Interviewer: What is the target?

Designer: Bacterial peptide deformylase, which removes the formyl group from newly made proteins. The site is a mostly helical stretch rich in arginine and lysine.

Interviewer: The target's sequence is: MAILDILIWPDPRLLEVSQPVTEIDDDLRQLASDMLETMYDADGVGLAAPQVGIRKRMVIVDIHAGADERPSGEKPLVLINPEFTHKEGALSWEEGCLSVPGELGEVTRSAKVTMKYMDLEGQEHVVEADGLKAVALQHECDHLDGKLFVDYLSRLKRNVIRRRMNKLRAERAAGA

The starting antibody Fv is: VH: DVQLQESGPSLVKPSQTLSLTCSVTGDSITDDFWSWIRKFPGNRLEYMGYVDYNGDTDYNPSLKSRISITRDTSKNQYYLDLNSVTTEDTATYYCANWVLGYWGQGTLVTVSA VL: DIVLTQSPATLSVTPGNSVSLSCRASQSIGKDLHWYQQKSHESPRLLIKFANERLSGIPSRFSGSGSGTDFTLSINSVETEDFGMYFCQQVVGSPYTFGGGTKLEIK

This is the structural model for those sequences.
């Protein structure tokens, strides 16, 4: 298991549309395992494959990451080729992103969602979600389309964030 | 340190174009939003417009028919042109950046016959 | 246009006392509000960005709070150099309007 490098916005790879997964093989299972470890190491509740430089339509979500106990039956989700089949309502949430470290922004999302997806065993599932889980699913699926929470913010707020992120990216490049 | 300095005429006749320059040192005008703001007699501040890091502009709708903001990245300068001025355009004009909130000293421009 | 209403228009205070300055927006602006100080014959100085983010070099006696439509700039233990004009500005969308200002003066 490996800790993967998380790309920092506005890295152009984050802005690309991810491709459907056509085969669920051991490499994909390894990627999902590495993404989970990477997300937990960074104290996140979600991660999308493009954030680690992989243009595949796979996301992970675990809204109970770091919690002492999980609700019964709740486990980390690995969602392959996710597709929303229903969205309703509105909910505002102060979102953060592992690809935009140290930054928060208020975003309005659908309050409830229904999504179908494939698991790592190739089985199709449907999930209904509200609250933080609905927010997380929408946030991570946006990454598959090259969209981040900063795209919902005011131009001035996004510019402040962009400048800070570019400085961070330059520091990482110089340290390599 | 970022420094901004306005330059241009202090007196402009009605119906003419008011033209100002903002000279920037210590930061690149390709790294922020660069704005013009004016302060009228009586302490009222008005946002006029900006040019962003890509060279795209935004203008206050109340001025949109009369205002132009341009830049010269090789000189690290940006410019205000305000057409068809009247005595109501008499104000202190400031240039300012948005990320660090630095402002120039301001320049008083009087519009008078 | 989003209207910002600052109150009071003038606030008289004895140095050492604490004050609060109000800015109210005509519609919700989240936390997209900046606070500026302008002393006589000086340019505006950005104190607080995005409602509560104090800029480097600004004394800790300055703080900002609020979200939505109601915002407050607080100055704990006012010092003589704090007298002057204070403006709020909404930074959510164009035109990026300013409030009418509050004059802080010695009592």
């Amino acid at each position: 298991m490996a800790i993967l490098d998380i790309l920092i916005w506005p890295d152009p790879r984050l802005l690309e549309v991810s491709q459907p997964v056509t085969e669920i093989d051991d490499d994909l299972r390894q990627l999902a395992s590495d993404m989970l470890e990477t997300m937990y190491d960074a104290d996140g509740v979600g991660l999308a494959a493009p954030q680690v430089g992989i243009r595949k339509r796979m996301v992970i979500v675990d809204i109970h990451a770091g919690a002492d106990e999980r609700p019964s039956g709740e486990k980390p989700l690995v969602l392959i080729n996710p597709e929303f089949t229903h969205k309703e309502g509105a909910l505002s949430w102060e979102e953060g992103c592992l690809s935009v470290p140290g930054e928060l922004g208020e975003v309005t999302r659908s309050a409830k969602v229904t999504m179908k997806y494939m698991d790592l065993e190739g089985q199709e599932h449907v999930v209904e979600a509200d609250g933080l889980k609905a927010v997380a699913l929408q946030h991570e699926c946006d990454h598959l389309d090259g969209k981040l929470f900063v795209d919902y913010l005011s131009r001035l707020k996004r510019n402040v964030i962009r400048r800070r992120m570019n400085k961070l990216r330059a520091e990482r490049a110089a340290g390599a | 340190d970022v420094q901004l300095q306005e330059s241009g005429p202090s007196l402009v006749k009605p119906s003419q174009t008011l033209s100002l320059t903002c000279s920037v040192t210590g930061d690149s005008i390709t790294d922020d939003f660069w704005s013009w703001i004016r302060k009228f007699p009586g302490n009222r501040l008005e946002y006029m417009g900006y040019v962003d890091y890509n060279g795209d502009t935004d203008y206050n709708p109340s001025l949109k028919s009369r205002i132009s903001i341009t830049r010269d990245t090789s000189k690290n300068q940006y410019y205000l042109d305000l057409n068809s001025v009247t005595t109501e355009d008499t104000a202190t004009y400031y240039c300012a950046n948005w990320v660090l909130g630095y402002w120039g000293q301001g320049t008083l421009v009087t519009v008078s016959a | 246009d989003i209207v910002l209403t600052q109150s009071p228009a003038t606030l008289s205070v004895t140095p050492g006392n604490s004050v609060s300055l109000s800015c109210r927006a005509s519609q919700s602006i989240g936390k997209d509000l900046h606070w500026y100080q302008q002393k006589s014959h000086e340019s505006p100085r950005l104190l607080i960005k995005f409602a509560n983010e104090r800029l480097s070099g600004i004394p800790s006696r300055f703080s900002g709070s609020g979200s939505g439509t109601d915002f407050t700039l607080s100055i704990n233990s006012v010092e003589t150099e704090d007298f002057g004009m204070y403006f709020c500005q909404q930074v959510v969308g164009s035109p990026y309007t300013f409030g009418g200002g509050t004059k802080l003066e010695i009592k």

How should we read the results?

Designer: Structures and binding effects alike are predictions, not measurements. H: and L: mark the antibody's heavy and light chains, each numbered sequentially; unprefixed residues are the target's. Each mutant is compared with the working design, the best so far.

Interviewer: Does swapping H:tyrosine 53 to arginine and H:tryptophan 98 to glutamate retain, exceed or fall short of the starting binding?

Designer: It is predicted to fall short. H:Tyr53 lies against Asn159 and Arg162, and H:Trp98 against Leu156. The mutant has no reliable pose, but either charge could be unwelcome, one near an arginine, the other near a leucine.

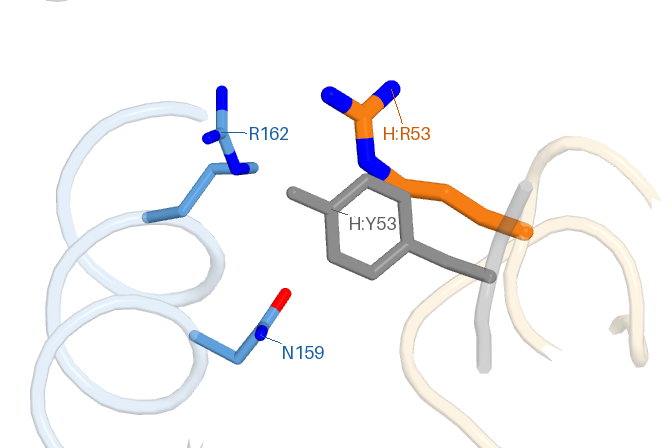
H:tyrosine 53 to arginine beside Asn159 and Arg162, with the old side chain gray, the new orange and target residues blue. In every panel, a dashed line is a polar contact in that particular model; the text follows the consensus of the predictions, so the two can differ.

Interviewer: What follows from H:phenylalanine 33 to leucine?

Designer: Decline, in the prediction. This CDR-H1 ring rests on Arg155, Leu156 and Asn159. Leucine may lose packing without adding a polar bond, though its placement is uncertain.

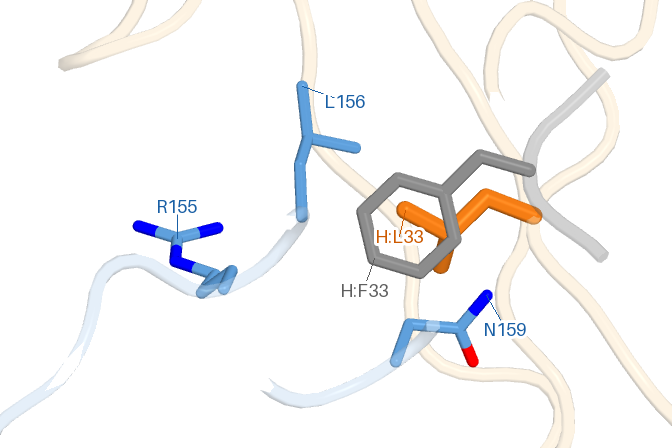
H:phenylalanine 33 to leucine, with Arg155, Leu156 and Asn159.

Interviewer: Is binding better or worse with H:aspartate 27 to asparagine and H:valine 99 to phenylalanine?

Designer: Far worse, as modelled. H:Asp27 forms a salt bridge with Arg163, and H:Val99 sits against Val160 and Arg163. No dependable pose emerges; lost charge or added bulk could be responsible.

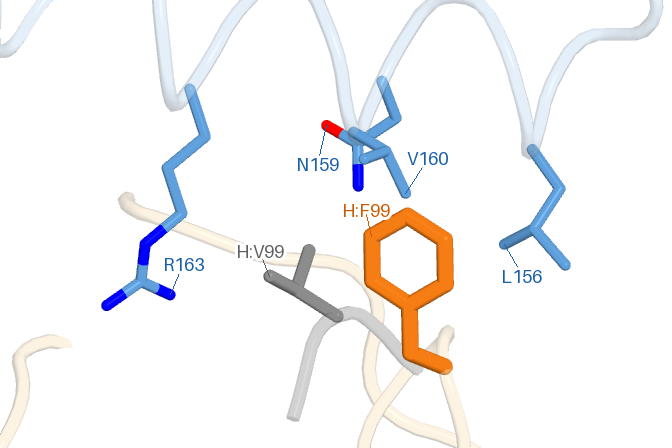
H:valine 99 to phenylalanine, overlaid on the earlier pose, with Leu156, Asn159, Val160 and Arg163.

Interviewer: Does H:tryptophan 98 to leucine make a stronger or weaker binder?

Designer: A stronger one, by prediction, and it becomes the working design. Leucine has no lasting target contact where tryptophan met Leu156, but H:Leu100 now reaches Arg163. H:Tyr53 leaves Asn159, and L:Glu53 loses its salt bridge to Lys157. Perhaps a smaller, still nonpolar residue lets CDR-H3 settle differently.

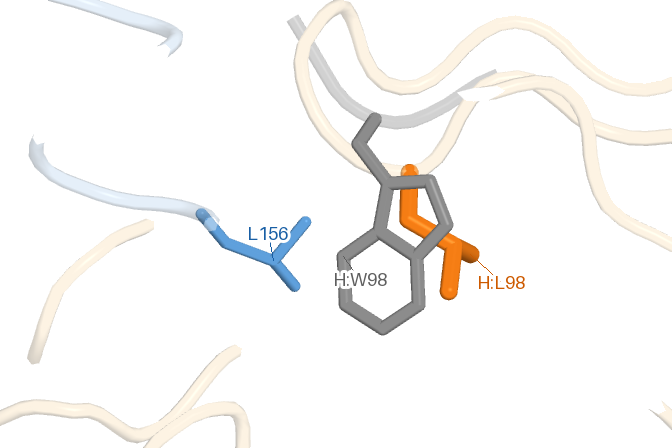
H:tryptophan 98 to leucine, with Leu156.

Interviewer: Do H:aspartate 31 to glutamate and L:valine 91 to threonine weaken or strengthen association?

Designer: They strengthen the computed association, and both stay. H:Glu31 only grazes Arg163 and Asn166, giving up aspartate's salt bridges to Arg162 and Arg163 and its backbone hydrogen bond. L:Thr91 keeps valine's contact with Leu156, which gains L:His34 and L:Phe50 but loses L:Tyr96. L:Asp32 gains a hydrogen bond to Ser154. The light chain's altered fit may outweigh the losses.

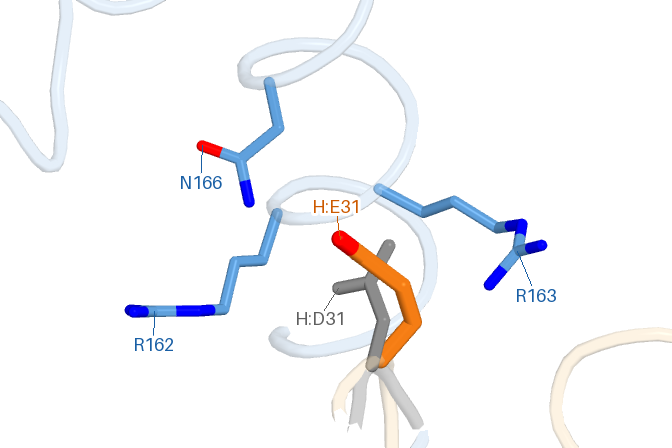
H:aspartate 31 to glutamate, with Arg162, Arg163 and Asn166.

Interviewer: How do H:phenylalanine 33 to glutamate and H:leucine 100 to glutamate measure up?

Designer: Predicted binding exceeds the working design's, so both carry forward. H:Glu33 trades packing on Leu156 and Asn159 for a salt bridge to Arg155 and a hydrogen bond to Asn159. H:Glu100 lies along Arg163 as leucine did, and adds a salt bridge. H:Val99 and L:His34 leave Leu156. Matching the helix's positive charge plausibly pays, though neither swap earns separate credit.

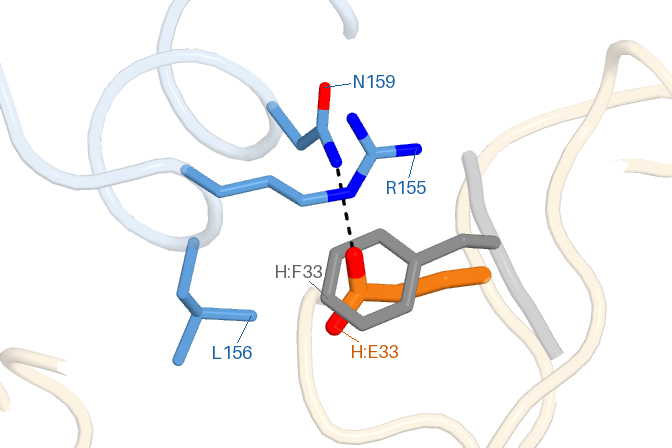
H:phenylalanine 33 to glutamate, with Arg155, Leu156 and Asn159.

Interviewer: What is the consequence of H:aspartate 27 to glycine with L:phenylalanine 50 to tryptophan?

Designer: A large predicted decline. Glycine forfeits the Arg163 salt bridge, while the larger CDR-L2 ring shifts from Lys157 and Val160 to Leu156 and Lys157. H:Val99 leaves Asn159, and a new hydrogen bond from H:Tyr53 to Arg162 apparently cannot compensate.

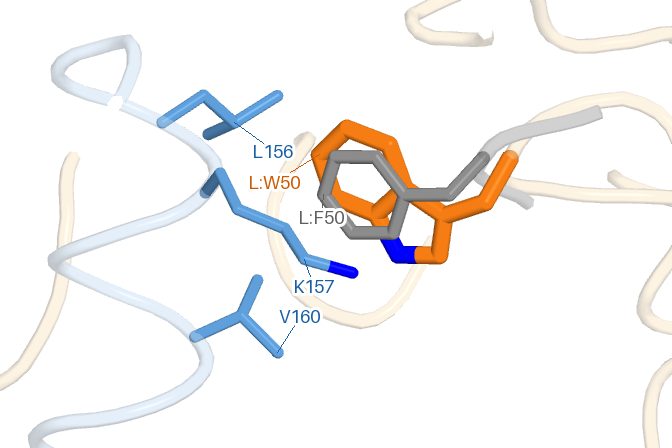
L:phenylalanine 50 to tryptophan, with Leu156, Lys157 and Val160.

Interviewer: Better or worse with H:glutamate 33 to arginine and H:valine 99 to leucine?

Designer: Much worse, the model says, with no trustworthy pose. Arginine probably repels Arg155, which glutamate attracted, and leucine may crowd valine's place against Asn159 and Val160.

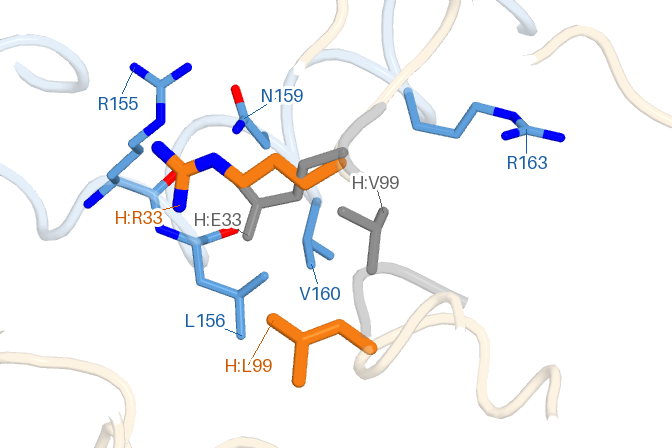
H:valine 99 to leucine and H:glutamate 33 to arginine, overlaid on the earlier pose, with Arg155, Leu156, Asn159, Val160 and Arg163.

Interviewer: Stronger or weaker with L:phenylalanine 50 to lysine?

Designer: Far weaker, as computed. The pose is unresolved, but the swap removes a ring covering Lys157 and Val160, and likely brings positive charge beside that lysine.

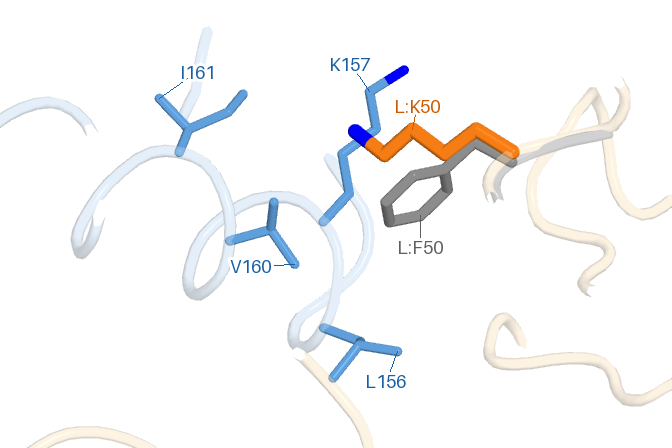
L:phenylalanine 50 to lysine, overlaid on the earlier pose, with Leu156, Lys157, Val160 and Ile161.

Interviewer: What do H:isoleucine 29 to valine and H:glutamate 100 to lysine do to association?

Designer: They are predicted to weaken it. Neither residue at H:29 holds a target contact. H:Lys100 replaces the Arg163 salt bridge with like charges close together, the likelier cause, even though H:Glu31 now leans on Arg163.

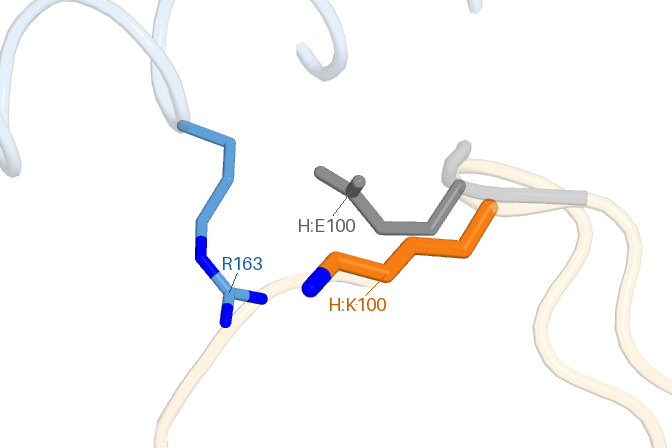
H:glutamate 100 to lysine, with Arg163.

Interviewer: How does H:isoleucine 29 to valine with H:glycine 101 to alanine compare?

Designer: It exceeds the working design in modelled binding and replaces it. Neither position steadily touches the target before or after, so the contacts offer no explanation.

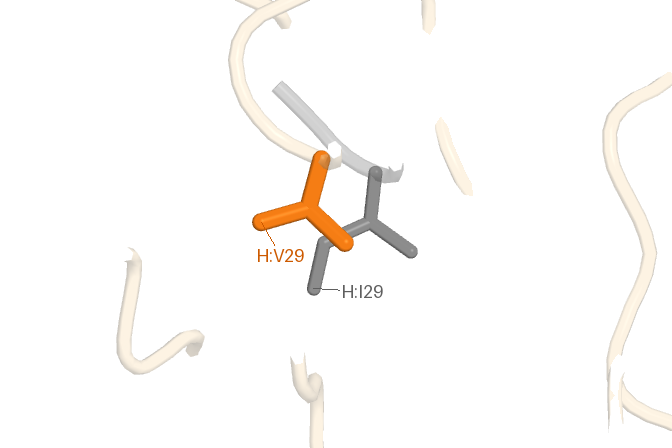
H:isoleucine 29 to valine, with no target residue near enough to draw.

Interviewer: Your verdict on H:glutamate 33 to threonine with L:glutamate 53 to arginine?

Designer: A computed decline. Threonine merely brushes Asn159, losing that hydrogen bond and the Arg155 salt bridge; H:Asp52 loses its bridge to Arg155 too. L:Glu53, paired again with Lys157 in the working design, gives way to a like charge. Both swaps plausibly hurt.

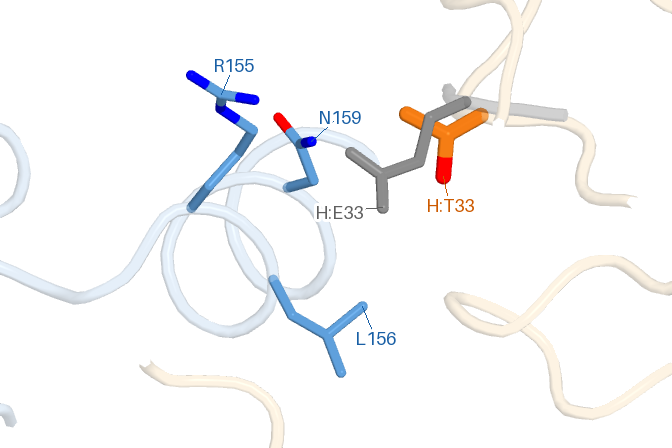
H:glutamate 33 to threonine, with Arg155, Leu156 and Asn159.

Interviewer: Would H:aspartate 32 to asparagine with H:glutamate 100 to leucine bind better or worse?

Designer: Far worse, by prediction. Both acids lie against Arg163 and form salt bridges with it, and H:Glu100 now also pairs with Lys167. Their neutral replacements hardly reach Arg163, suggesting that charge holds this part together.

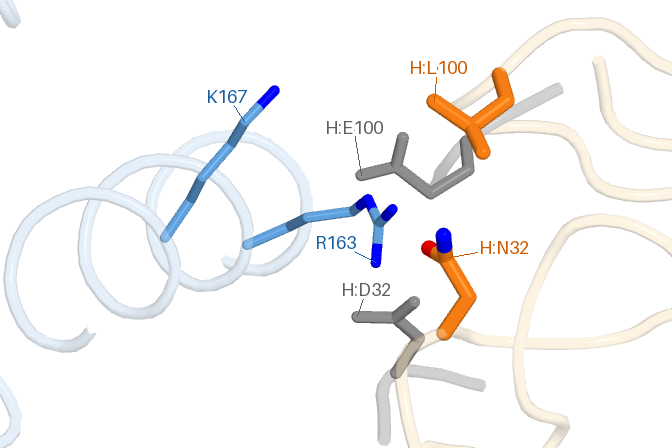
H:glutamate 100 to leucine and H:aspartate 32 to asparagine, with Arg163 and Lys167.

Interviewer: Is H:glutamate 100 to lysine alone stronger or weaker?

Designer: Weaker, as modelled. Lysine still rests against Arg163, but with like charge and no salt bridge to it or Lys167. L:Glu53 also releases Lys157. This lone swap suggests that packing here is not enough.

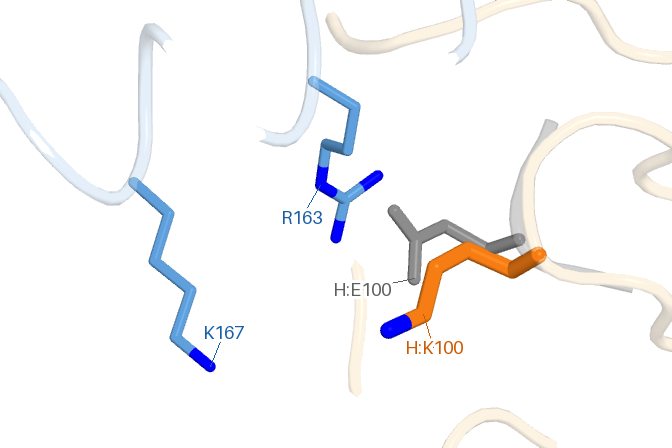
H:glutamate 100 to lysine, with Arg163 and Lys167.

Interviewer: Do H:glutamate 100 to aspartate and L:phenylalanine 50 to tryptophan weaken or strengthen association?

Designer: They greatly weaken it in the prediction. Aspartate keeps the charge but loses steady contact with Arg163 and Lys167, probably because it is shorter. Tryptophan retains Leu156 and Lys157 but again misses Val160. The blame cannot be divided.

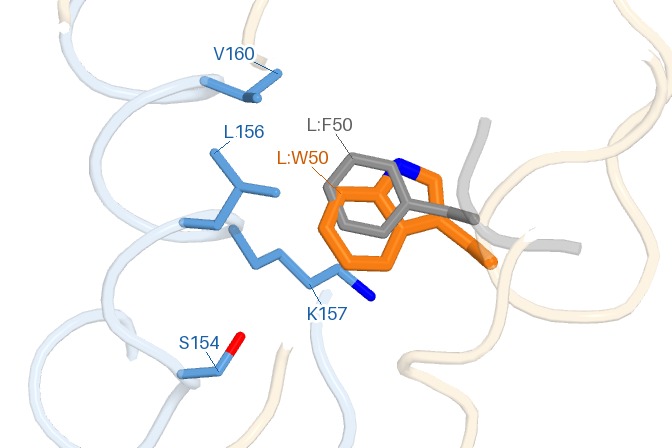
L:phenylalanine 50 to tryptophan, with Ser154, Leu156, Lys157 and Val160.

Interviewer: Which design is best overall?

Designer: The one carrying H:Val29, H:Glu31, H:Glu33, H:Leu98, H:Glu100, H:Ala101 and L:Thr91. It is predicted to bind far better than the start, with a confidently modelled interface. Its sequence is: VH: DVQLQESGPSLVKPSQTLSLTCSVTGDSVTEDEWSWIRKFPGNRLEYMGYVDYNGDTDYNPSLKSRISITRDTSKNQYYLDLNSVTTEDTATYYCANLVEAYWGQGTLVTVSA VL: DIVLTQSPATLSVTPGNSVSLSCRASQSIGKDLHWYQQKSHESPRLLIKFANERLSGIPSRFSGSGSGTDFTLSINSVETEDFGMYFCQQTVGSPYTFGGGTKLEIK

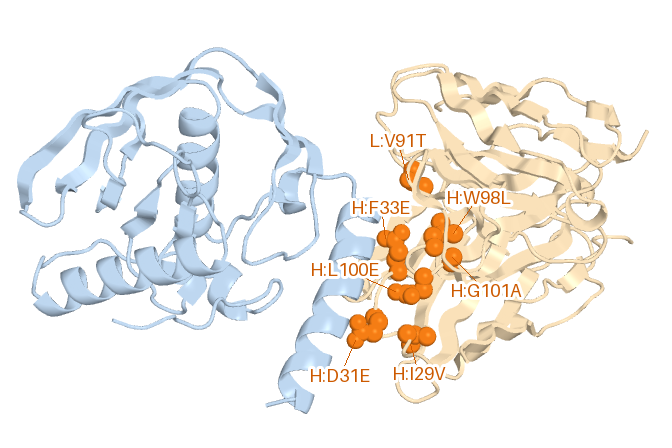
The final complex, target pale blue and binder pale orange, with side chains that differ from the start as orange spheres.

Interviewer: What does this target want from a binder?

Designer: The predictions favor acids facing its basic residues: H:Asp27, H:Asp32 and H:Glu100 around Arg163, with that glutamate long enough to reach Lys167 too; H:Glu33 and H:Asp52 at Arg155; and L:Glu53 at Lys157. Hydrogen bonds join H:Tyr50 to Arg155, H:Glu33 to Asn159 and L:Asp32 to Ser154, while H:Tyr53 rests on Arg162.

For the nonpolar patch at Leu156 and Val160, they favor L:Phe50 and the compact H:Val99 and L:Thr91, with leucine over tryptophan at H:98. They disfavor adding positive charge or removing the acids that hold salt bridges in this design. Larger side chains at H:99 and L:50 also look best avoided, though these appear only in paired swaps.